The target is an SRPBCC domain-containing protein from Alphaproteobacteria: MTQTQRADALDQNPVLRITRTFDAKPERVYAAFTNPGDLEKWFGPDGVNCIVHDIDPRPGGAYSFTMRGENGEEHPLSGIFKEVIKNQKLVYTWVWETGTMAGIETRVTLDFKAVSDGTELTLTHELLASETAVEMHNVGWSGSFDCLAVELINQPH

The starting binder is an antibody Fv: VH: EVQLVESGGGLVQPGGSLRLSCAASGFTLSDYYIHWVRQAPGKGLEWVASIYTGDGSTSYADSVKGRFTISADTSKNTAYLQMNSLRAEDTAVYYCARQRTLKTWGRDLPLGLDYWGQGTLVTVSS VL: DIQMTQSPSSLSASVGDRVTITCRASQSIRSNLAWYQQKPGKAPKLLIYSASTLRSGVPSRFSGSRSGTDFTLTISSLQPEDFATYYCQQDDYSSPLTFGQGTKVEIK

A model of the two together, with the target as the first chain:
Amino acid sequence: MTQTQRADALDQNPVLRITRTFDAKPERVYAAFTNPGDLEKWFGPDGVNCIVHDIDPRPGGAYSFTMRGENGEEHPLSGIFKEVIKNQKLVYTWVWETGTMAGIETRVTLDFKAVSDGTELTLTHELLASETAVEMHNVGWSGSFDCLAVELINQPH
Amino acid sequence: EVQLVESGGGLVQPGGSLRLSCAASGFTLSDYYIHWVRQAPGKGLEWVASIYTGDGSTSYADSVKGRFTISADTSKNTAYLQMNSLRAEDTAVYYCARQRTLKTWGRDLPLGLDYWGQGTLVTVSS
Amino acid sequence: DIQMTQSPSSLSASVGDRVTITCRASQSIRSNLAWYQQKPGKAPKLLIYSASTLRSGVPSRFSGSRSGTDFTLTISSLQPEDFATYYCQQDDYSSPLTFGQGTKVEIK
Repeated sequence: MTQTQRADALDQNPVLRITRTFDAKPERVYAAFTNPGDLEKWFGPDGVNCIVHDIDPRPGGAYSFTMRGENGEEHPLSGIFKEVIKNQKLVYTWVWETGTMAGIETRVTLDFKAVSDGTELTLTHELLASETAVEMHNVGWSGSFDCLAVELINQPH
Repeated sequence: EVQLVESGGGLVQPGGSLRLSCAASGFTLSDYYIHWVRQAPGKGLEWVASIYTGDGSTSYADSVKGRFTISADTSKNTAYLQMNSLRAEDTAVYYCARQRTLKTWGRDLPLGLDYWGQGTLVTVSS
Repeated sequence: DIQMTQSPSSLSASVGDRVTITCRASQSIRSNLAWYQQKPGKAPKLLIYSASTLRSGVPSRFSGSRSGTDFTLTISSLQPEDFATYYCQQDDYSSPLTFGQGTKVEIK
């Protein structure tokens, strides 16, 4: 028997992909990723607050956030927008300044697709460099999307 | 290829003792939780004991405190459950399972019990 | 100790049905909840952790959600291989761990 206990383990070139459907139009979901006020309300899993220092959502524009955890730990996060197609697509770099991922440049792609009951968001996060980093971001993004779902119900416009 | 393999189960009289082993391969027992979870025939899952290999801290279900001892030997990549003063209600399949916790985005995030062994049957009967 | 009340204890369903299983925690556990699938004679298999995070390799028809202390596992379109018993487990890093009593999903 050669069956592995790791049948669900990631391969050596992992790409994180998460697809979620939100009960809001694409323009509202897109705004949630580009508006500082929105980002500060939802971005981060439960127990984490996002502080937006700067965001310029145009090709070549920069963003800078701090993710503040439940114990007061601060994790600066920044990047550069590479592609911006209003209400349809965002591509930007994602670089943590501290921790085990410090200085490693990764790439986030967000695709916003209109569907009959709202928006189908596909997250693709590449260049994470290890299984641990993929799992770390899988949990972080999934938790953030739970918070986004709640925010879109509370603030549909 | 992460694997956990339990051994040491068998038939024992009430009041007897057994030592279960959980041999790990495909990863090093370092900074992981190892849990023992049991399942009586036809019943649900019941947590028994945990050890964190980083600092050796342990915890136990009330039903086994004072009778069971969990330990780990990182040089052998193996965790153990010493079961003393066994009772009929301890009859179950005993699983070992791995869990790690990652700090991400400013919080500690438990990742569930991601790998389980096949289980070893312990029968306590006269 | 945190009690996990899982419902229903069993259900019958047909291939293609949408299936929903719930767990209620006796106190706040934030999102520290995992879901497991167990088939007869096999060890449990982790499906979802942190309430909603799908483990790599688990089919996308499985999803998890949280509302306060109520947690839900959903199978959007039941497949033949999904007939199994499902357990929730509070996954708080402070012991003790506790499981729900299980939900058996059977062929109708």

The site combines a helical stretch from Glu135 to Val150, a loop from Phe43 to Gly47, loop residue Glu70, and strand residues including Val48, Glu73, Trp94 and Trp96. Target residues carry no prefix, H: and L: mark the binder's heavy and light chains, and numbering is sequential along each chain.

All structures and outcomes here are computed predictions, untested by experiment. Each round modifies the best design so far, called the reference, beginning with an antibody that cannot be placed reliably on the target.

## Round 1

What does H:Thr104 to Ser do in CDR-H3? The prediction hardly moves, and the reference stays. Serine touches Met136 and hydrogen-bonds to its backbone, but there is no dependable starting pose for comparison.

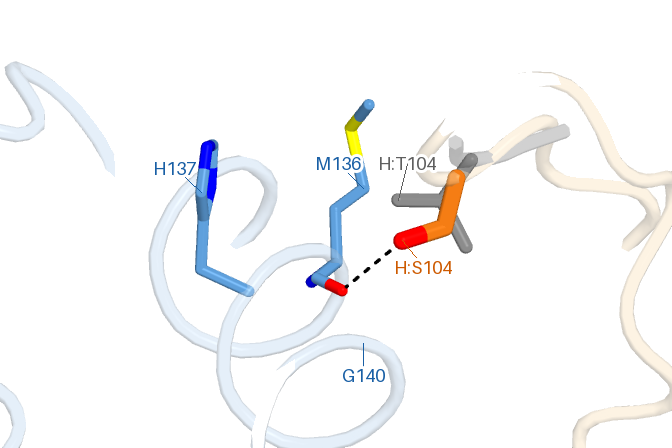
H:Thr104 to Ser near Met136, His137 and Gly140, with the old side chain gray, the new one orange and target residues blue. Here and below, any dashes link polar atoms that lie close in one sampled model; the text counts only contacts that most of the models share.

## Round 2

How about L:Thr53 to Ile in CDR-L2? The modelled interface improves, and this becomes the reference. The antibody now adopts a defined pose, with isoleucine against Asn138 and Val139. A larger nonpolar side chain plausibly suits this patch of helix.

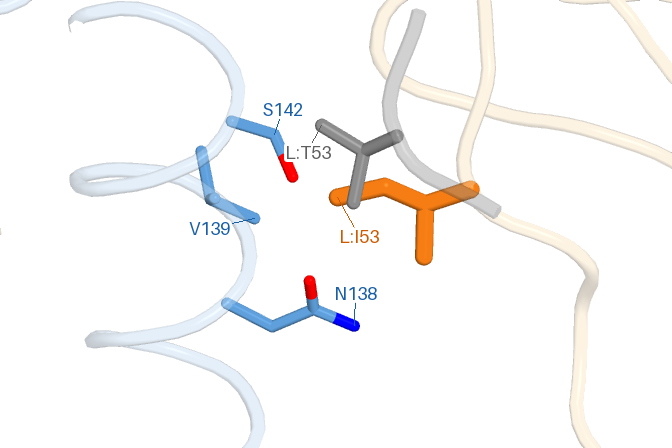
L:Thr53 to Ile beside Asn138, Val139 and Ser142.

## Round 3

Does H:Thr104 to Ser matter in this background? Predicted affinity is about level, so threonine stays. Either residue rests against Met136, suggesting that threonine's methyl group adds little here.

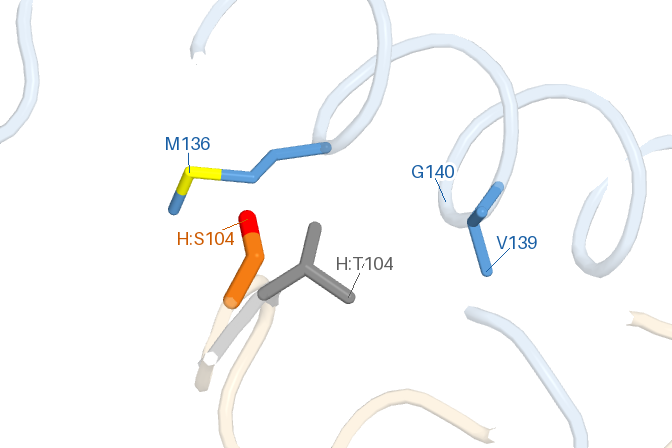
H:Thr104 to Ser with Met136, Val139 and Gly140.

## Round 4

What follows from combining H:Arg100 to Ser, H:Leu111 to Val and L:Arg30 to His? The predicted loss is large, and the set is dropped. In the reference, H:Arg100 forms a salt bridge with Glu135, L:Arg30 forms one with Glu70 while touching Asp46, and H:Leu111 grazes Glu135 and Val139. The variant has no reliable placement. Removing positive partners for acidic residues is a likely cause, though no substitution is tested alone.

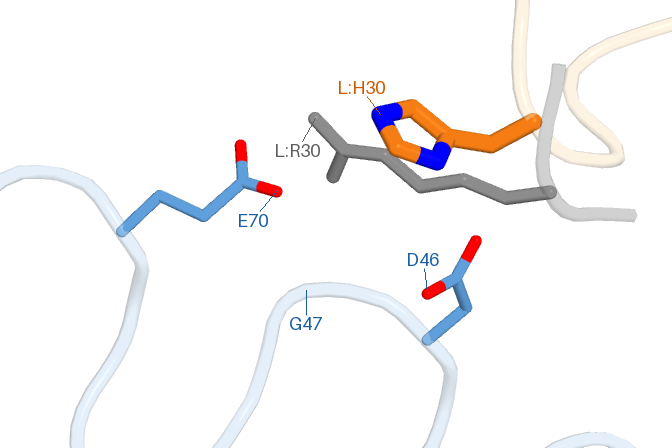
L:Arg30 to His near Asp46, Gly47 and Glu70.

## Round 5

And L:Arg30 to Pro, L:Tyr49 to Gln and L:Ser50 to Arg? The modelled interface deteriorates sharply, leaving the reference in place. The pose becomes uncertain, and with it go the Glu70 salt bridge and the hydrogen bond and packing between L:Tyr49 and Glu135. Arginine might also crowd the spot where L:Ser50 brushes Val139, but these effects cannot be separated.

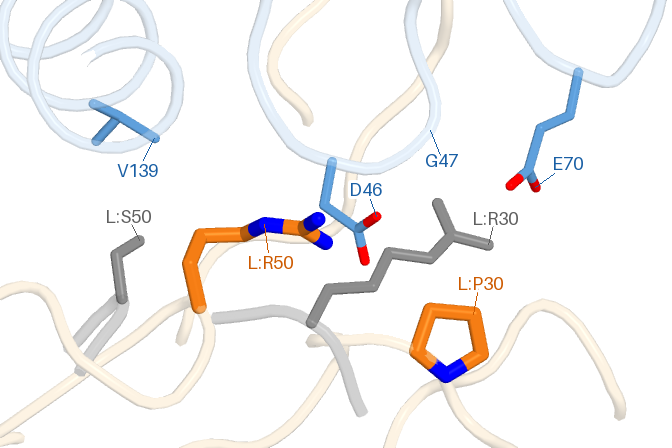
L:Arg30 to Pro and L:Ser50 to Arg, with Asp46, Gly47, Glu70 and Val139.

## Round 6

What would you expect from H:Trp105 to Tyr, H:Arg107 to Leu and L:Arg30 to Asp? Predicted affinity falls steeply, and none is kept. In the reference, H:Trp105 sits in a pocket lined by Phe43, Gly44, Pro45, Trp94, Trp96, His137, Gly140 and Trp141, while H:Arg107 touches Val48 and hydrogen-bonds to the Asp46 backbone. The variant finds no settled pose. Disturbing those contacts may contribute, as may repulsion of L:Asp30 by Asp46 and Glu70.

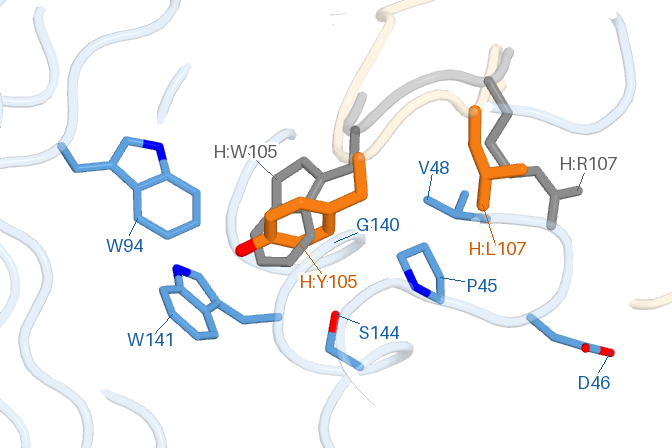
H:Trp105 to Tyr and H:Arg107 to Leu among Pro45, Asp46, Val48, Trp94 and Trp141.

## Round 7

What happens with H:Trp105 to Phe alone? It brings a predicted gain and is carried forward. Phenylalanine keeps the contacts with Pro45, Trp94, Trp96, His137, Gly140 and Trp141, giving up Phe43 and Gly44. Elsewhere, H:Thr104 reaches Val139 and L:Arg66 reaches Asp146, while L:Tyr49 loses its packing against Glu135. The smaller nonpolar ring may fit this aromatic pocket more comfortably.

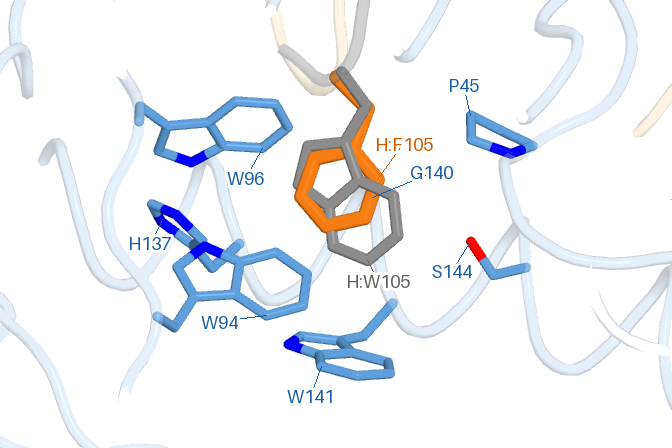
H:Trp105 to Phe among Pro45, Trp94, Trp96, His137 and Trp141.

## Round 8

Does L:Ser95 to Pro in CDR-L3 make a difference? It is expected to hurt, so serine remains. Neither residue makes lasting contact with the target, which leaves the loss unexplained, although proline could restrict the loop's shape.

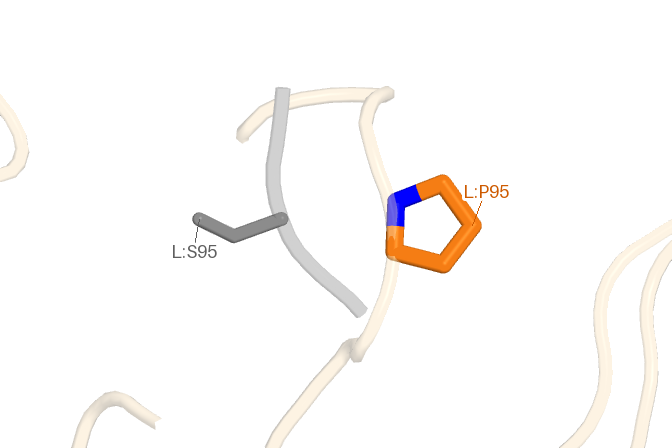
L:Ser95 to Pro, with the old binder laid onto the new pose and no target residue close enough to draw.

## Round 9

With H:Phe105 next door, how does H:Thr104 to Ser fare? Predicted affinity falls, and the reference holds. Serine preserves the packing and backbone hydrogen bond at Met136 but loses Val139 and Gly140. Other contacts rearrange, with H:Leu102 trading Glu135 for Thr132 and L:Arg66 leaving Asp146. In this background, the methyl group may help seat the loop.

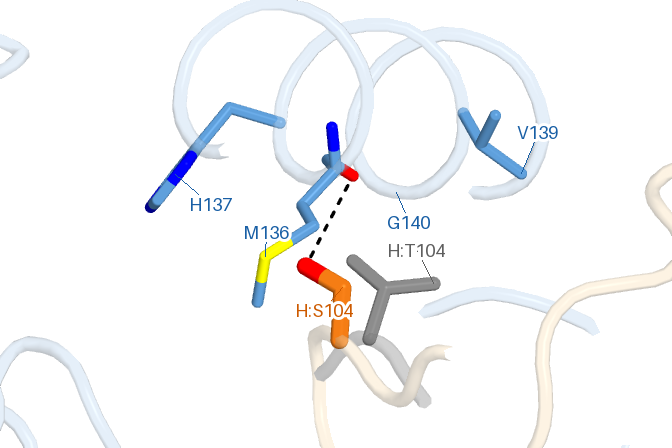
H:Thr104 to Ser beside Met136, His137, Val139 and Gly140.

## Round 10

What comes of L:Ile53 to Ser? The predicted effect is roughly neutral, and isoleucine stays. Serine still meets Asn138 and Val139, though not Ser142. The pose shifts: H:Arg100 gains a hydrogen bond to Thr132, H:Thr104 loses its own to Met136, and H:Phe105 exchanges Trp94 for Val48. These changes may offset one another, so a nonpolar residue at L:53 does not appear essential here.

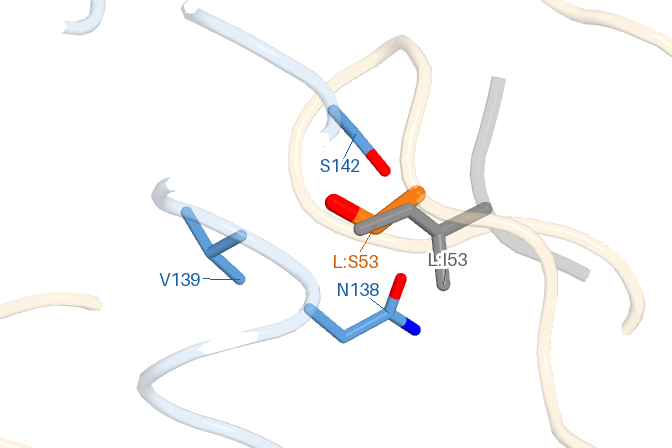
L:Ile53 to Ser near Asn138, Val139 and Ser142.

## Round 11

Where do H:Lys103 to Tyr, H:Phe105 to Tyr and L:Ile53 to Val lead? They give a predicted loss and are discarded. The salt bridge from H:Lys103 to Glu73 becomes a hydrogen bond, while valine keeps isoleucine's partners. In a shifted pose, H:Tyr105 lies against Pro45, Val48, Met67 and His75, away from the target's tryptophans, and H:Thr104 loses Met136 and Val139. The pocket may disfavor a hydroxyl, but the lost charge could matter too.

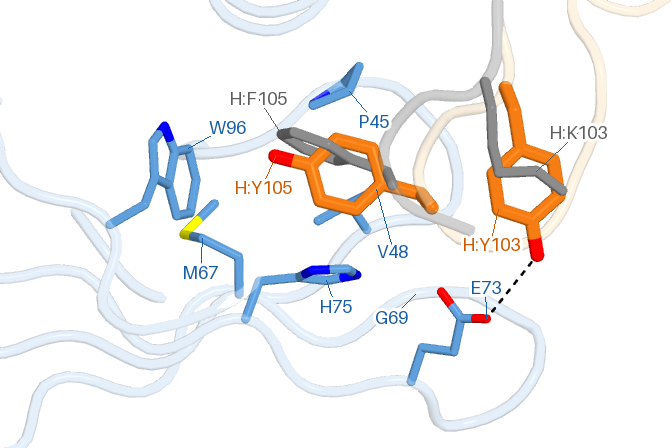
H:Phe105 to Tyr and H:Lys103 to Tyr near Pro45, Val48, Met67, Glu73 and His75, with the old binder laid onto the new pose.

## Round 12

What about H:Asp55 to Glu, L:Arg30 to Gly and L:Arg55 to Gln? Predicted affinity rises, and all three enter the reference. Neither H:55 nor L:55 steadily touches the target, before or after. Glycine gives up the Glu70 salt bridge and only skims Asp46, while H:Arg107 gains contact with Gly47. The contacts do not clearly explain the gain, but that salt bridge is evidently dispensable in this combination.

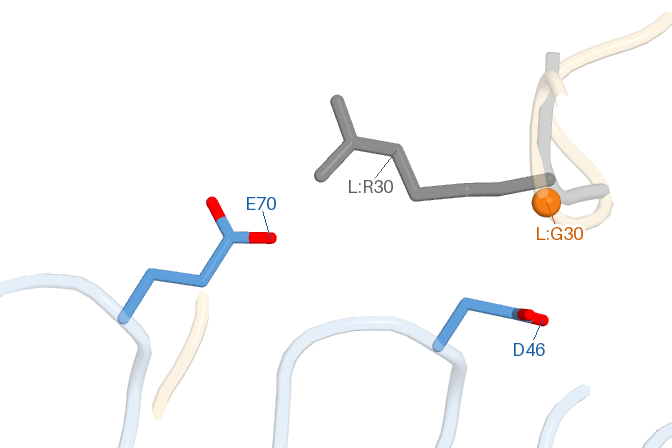
L:Arg30 to Gly beside Asp46 and Glu70.

## Round 13

How does the design respond to L:Asp91 to Thr in CDR-L3? The substitution is expected to help and is retained. Neither side chain holds a contact with the target, so any explanation is indirect. Shedding a negative charge might suit a site with so many acidic residues.

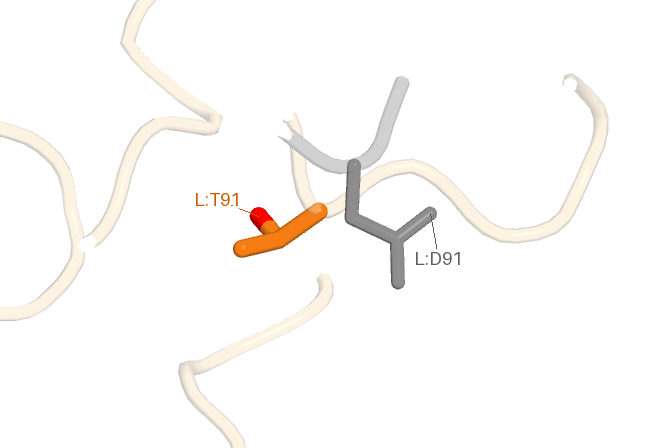
L:Asp91 to Thr, with no target residue close enough to draw.

## Round 14

What does H:Thr104 to Ser do on this reference? The modelled interface is about as good as before, and threonine is kept. Serine loses the packing against Met136 and Val139 but adds a hydrogen bond to the Gly140 backbone alongside the one to Met136, perhaps an even exchange.

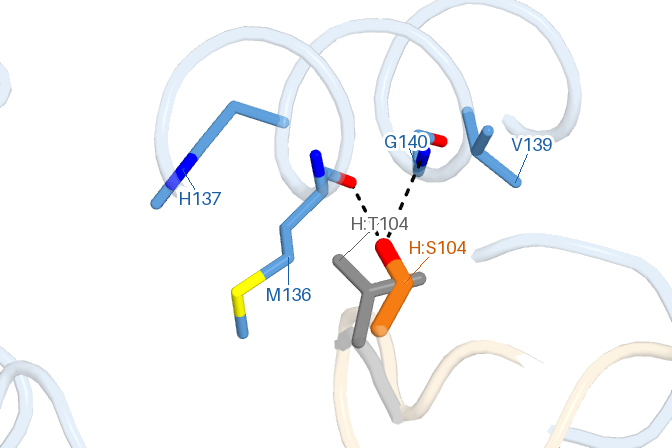
H:Thr104 to Ser with Met136, His137, Val139 and Gly140.

## What the predictions favor

The best design is the one from round 13: VH: EVQLVESGGGLVQPGGSLRLSCAASGFTLSDYYIHWVRQAPGKGLEWVASIYTGEGSTSYADSVKGRFTISADTSKNTAYLQMNSLRAEDTAVYYCARQRTLKTFGRDLPLGLDYWGQGTLVTVSS VL: DIQMTQSPSSLSASVGDRVTITCRASQSIGSNLAWYQQKPGKAPKLLIYSASILQSGVPSRFSGSRSGTDFTLTISSLQPEDFATYYCQQTDYSSPLTFGQGTKVEIK

It carries H:Asp55 to Glu, H:Trp105 to Phe, L:Arg30 to Gly, L:Thr53 to Ile, L:Arg55 to Gln and L:Asp91 to Thr. The predicted gain over the start is large, and its interface is modelled with confidence.

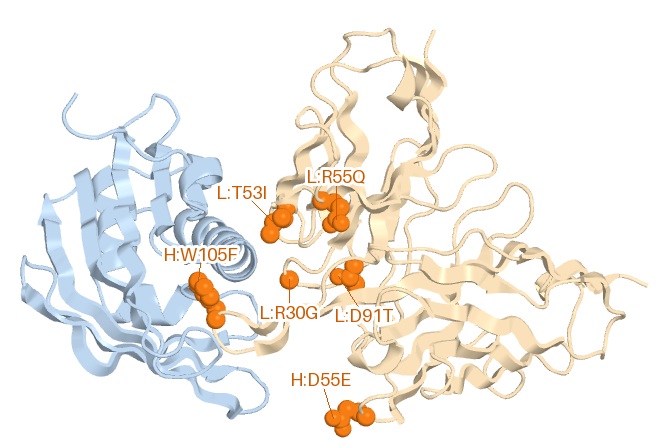
The whole final complex, with the target pale blue, the binder pale orange and side chains that differ from the start as orange spheres.

So what does this target want? The predictions favor a nonpolar aromatic ring at H:105, phenylalanine over tryptophan, in the pocket around Pro45, Trp94, Trp96 and Trp141. Nearby, H:Leu102, H:Leu109 and L:Ile53 cover Val139, though serine is tolerated at L:53. H:104 suits a small side chain that can hydrogen-bond to the Met136 backbone, with threonine matching or beating serine.

Around this core, the favored design pairs positive charges with acidic residues: H:Arg100 with Glu135, H:Lys103 with Glu73 and L:Arg66 with Asp46. L:Tyr49 hydrogen-bonds to Glu135 and L:Ser31 to Asp146, while H:Arg107 lies against Gly47 and Val48.

The predictions argue against proline at L:95 and prefer threonine to aspartate at L:91. More tentatively, since the evidence comes from combined substitutions, they discourage tyrosine at H:105 and replacing H:Arg100, H:Lys103, H:Arg107 or L:Tyr49.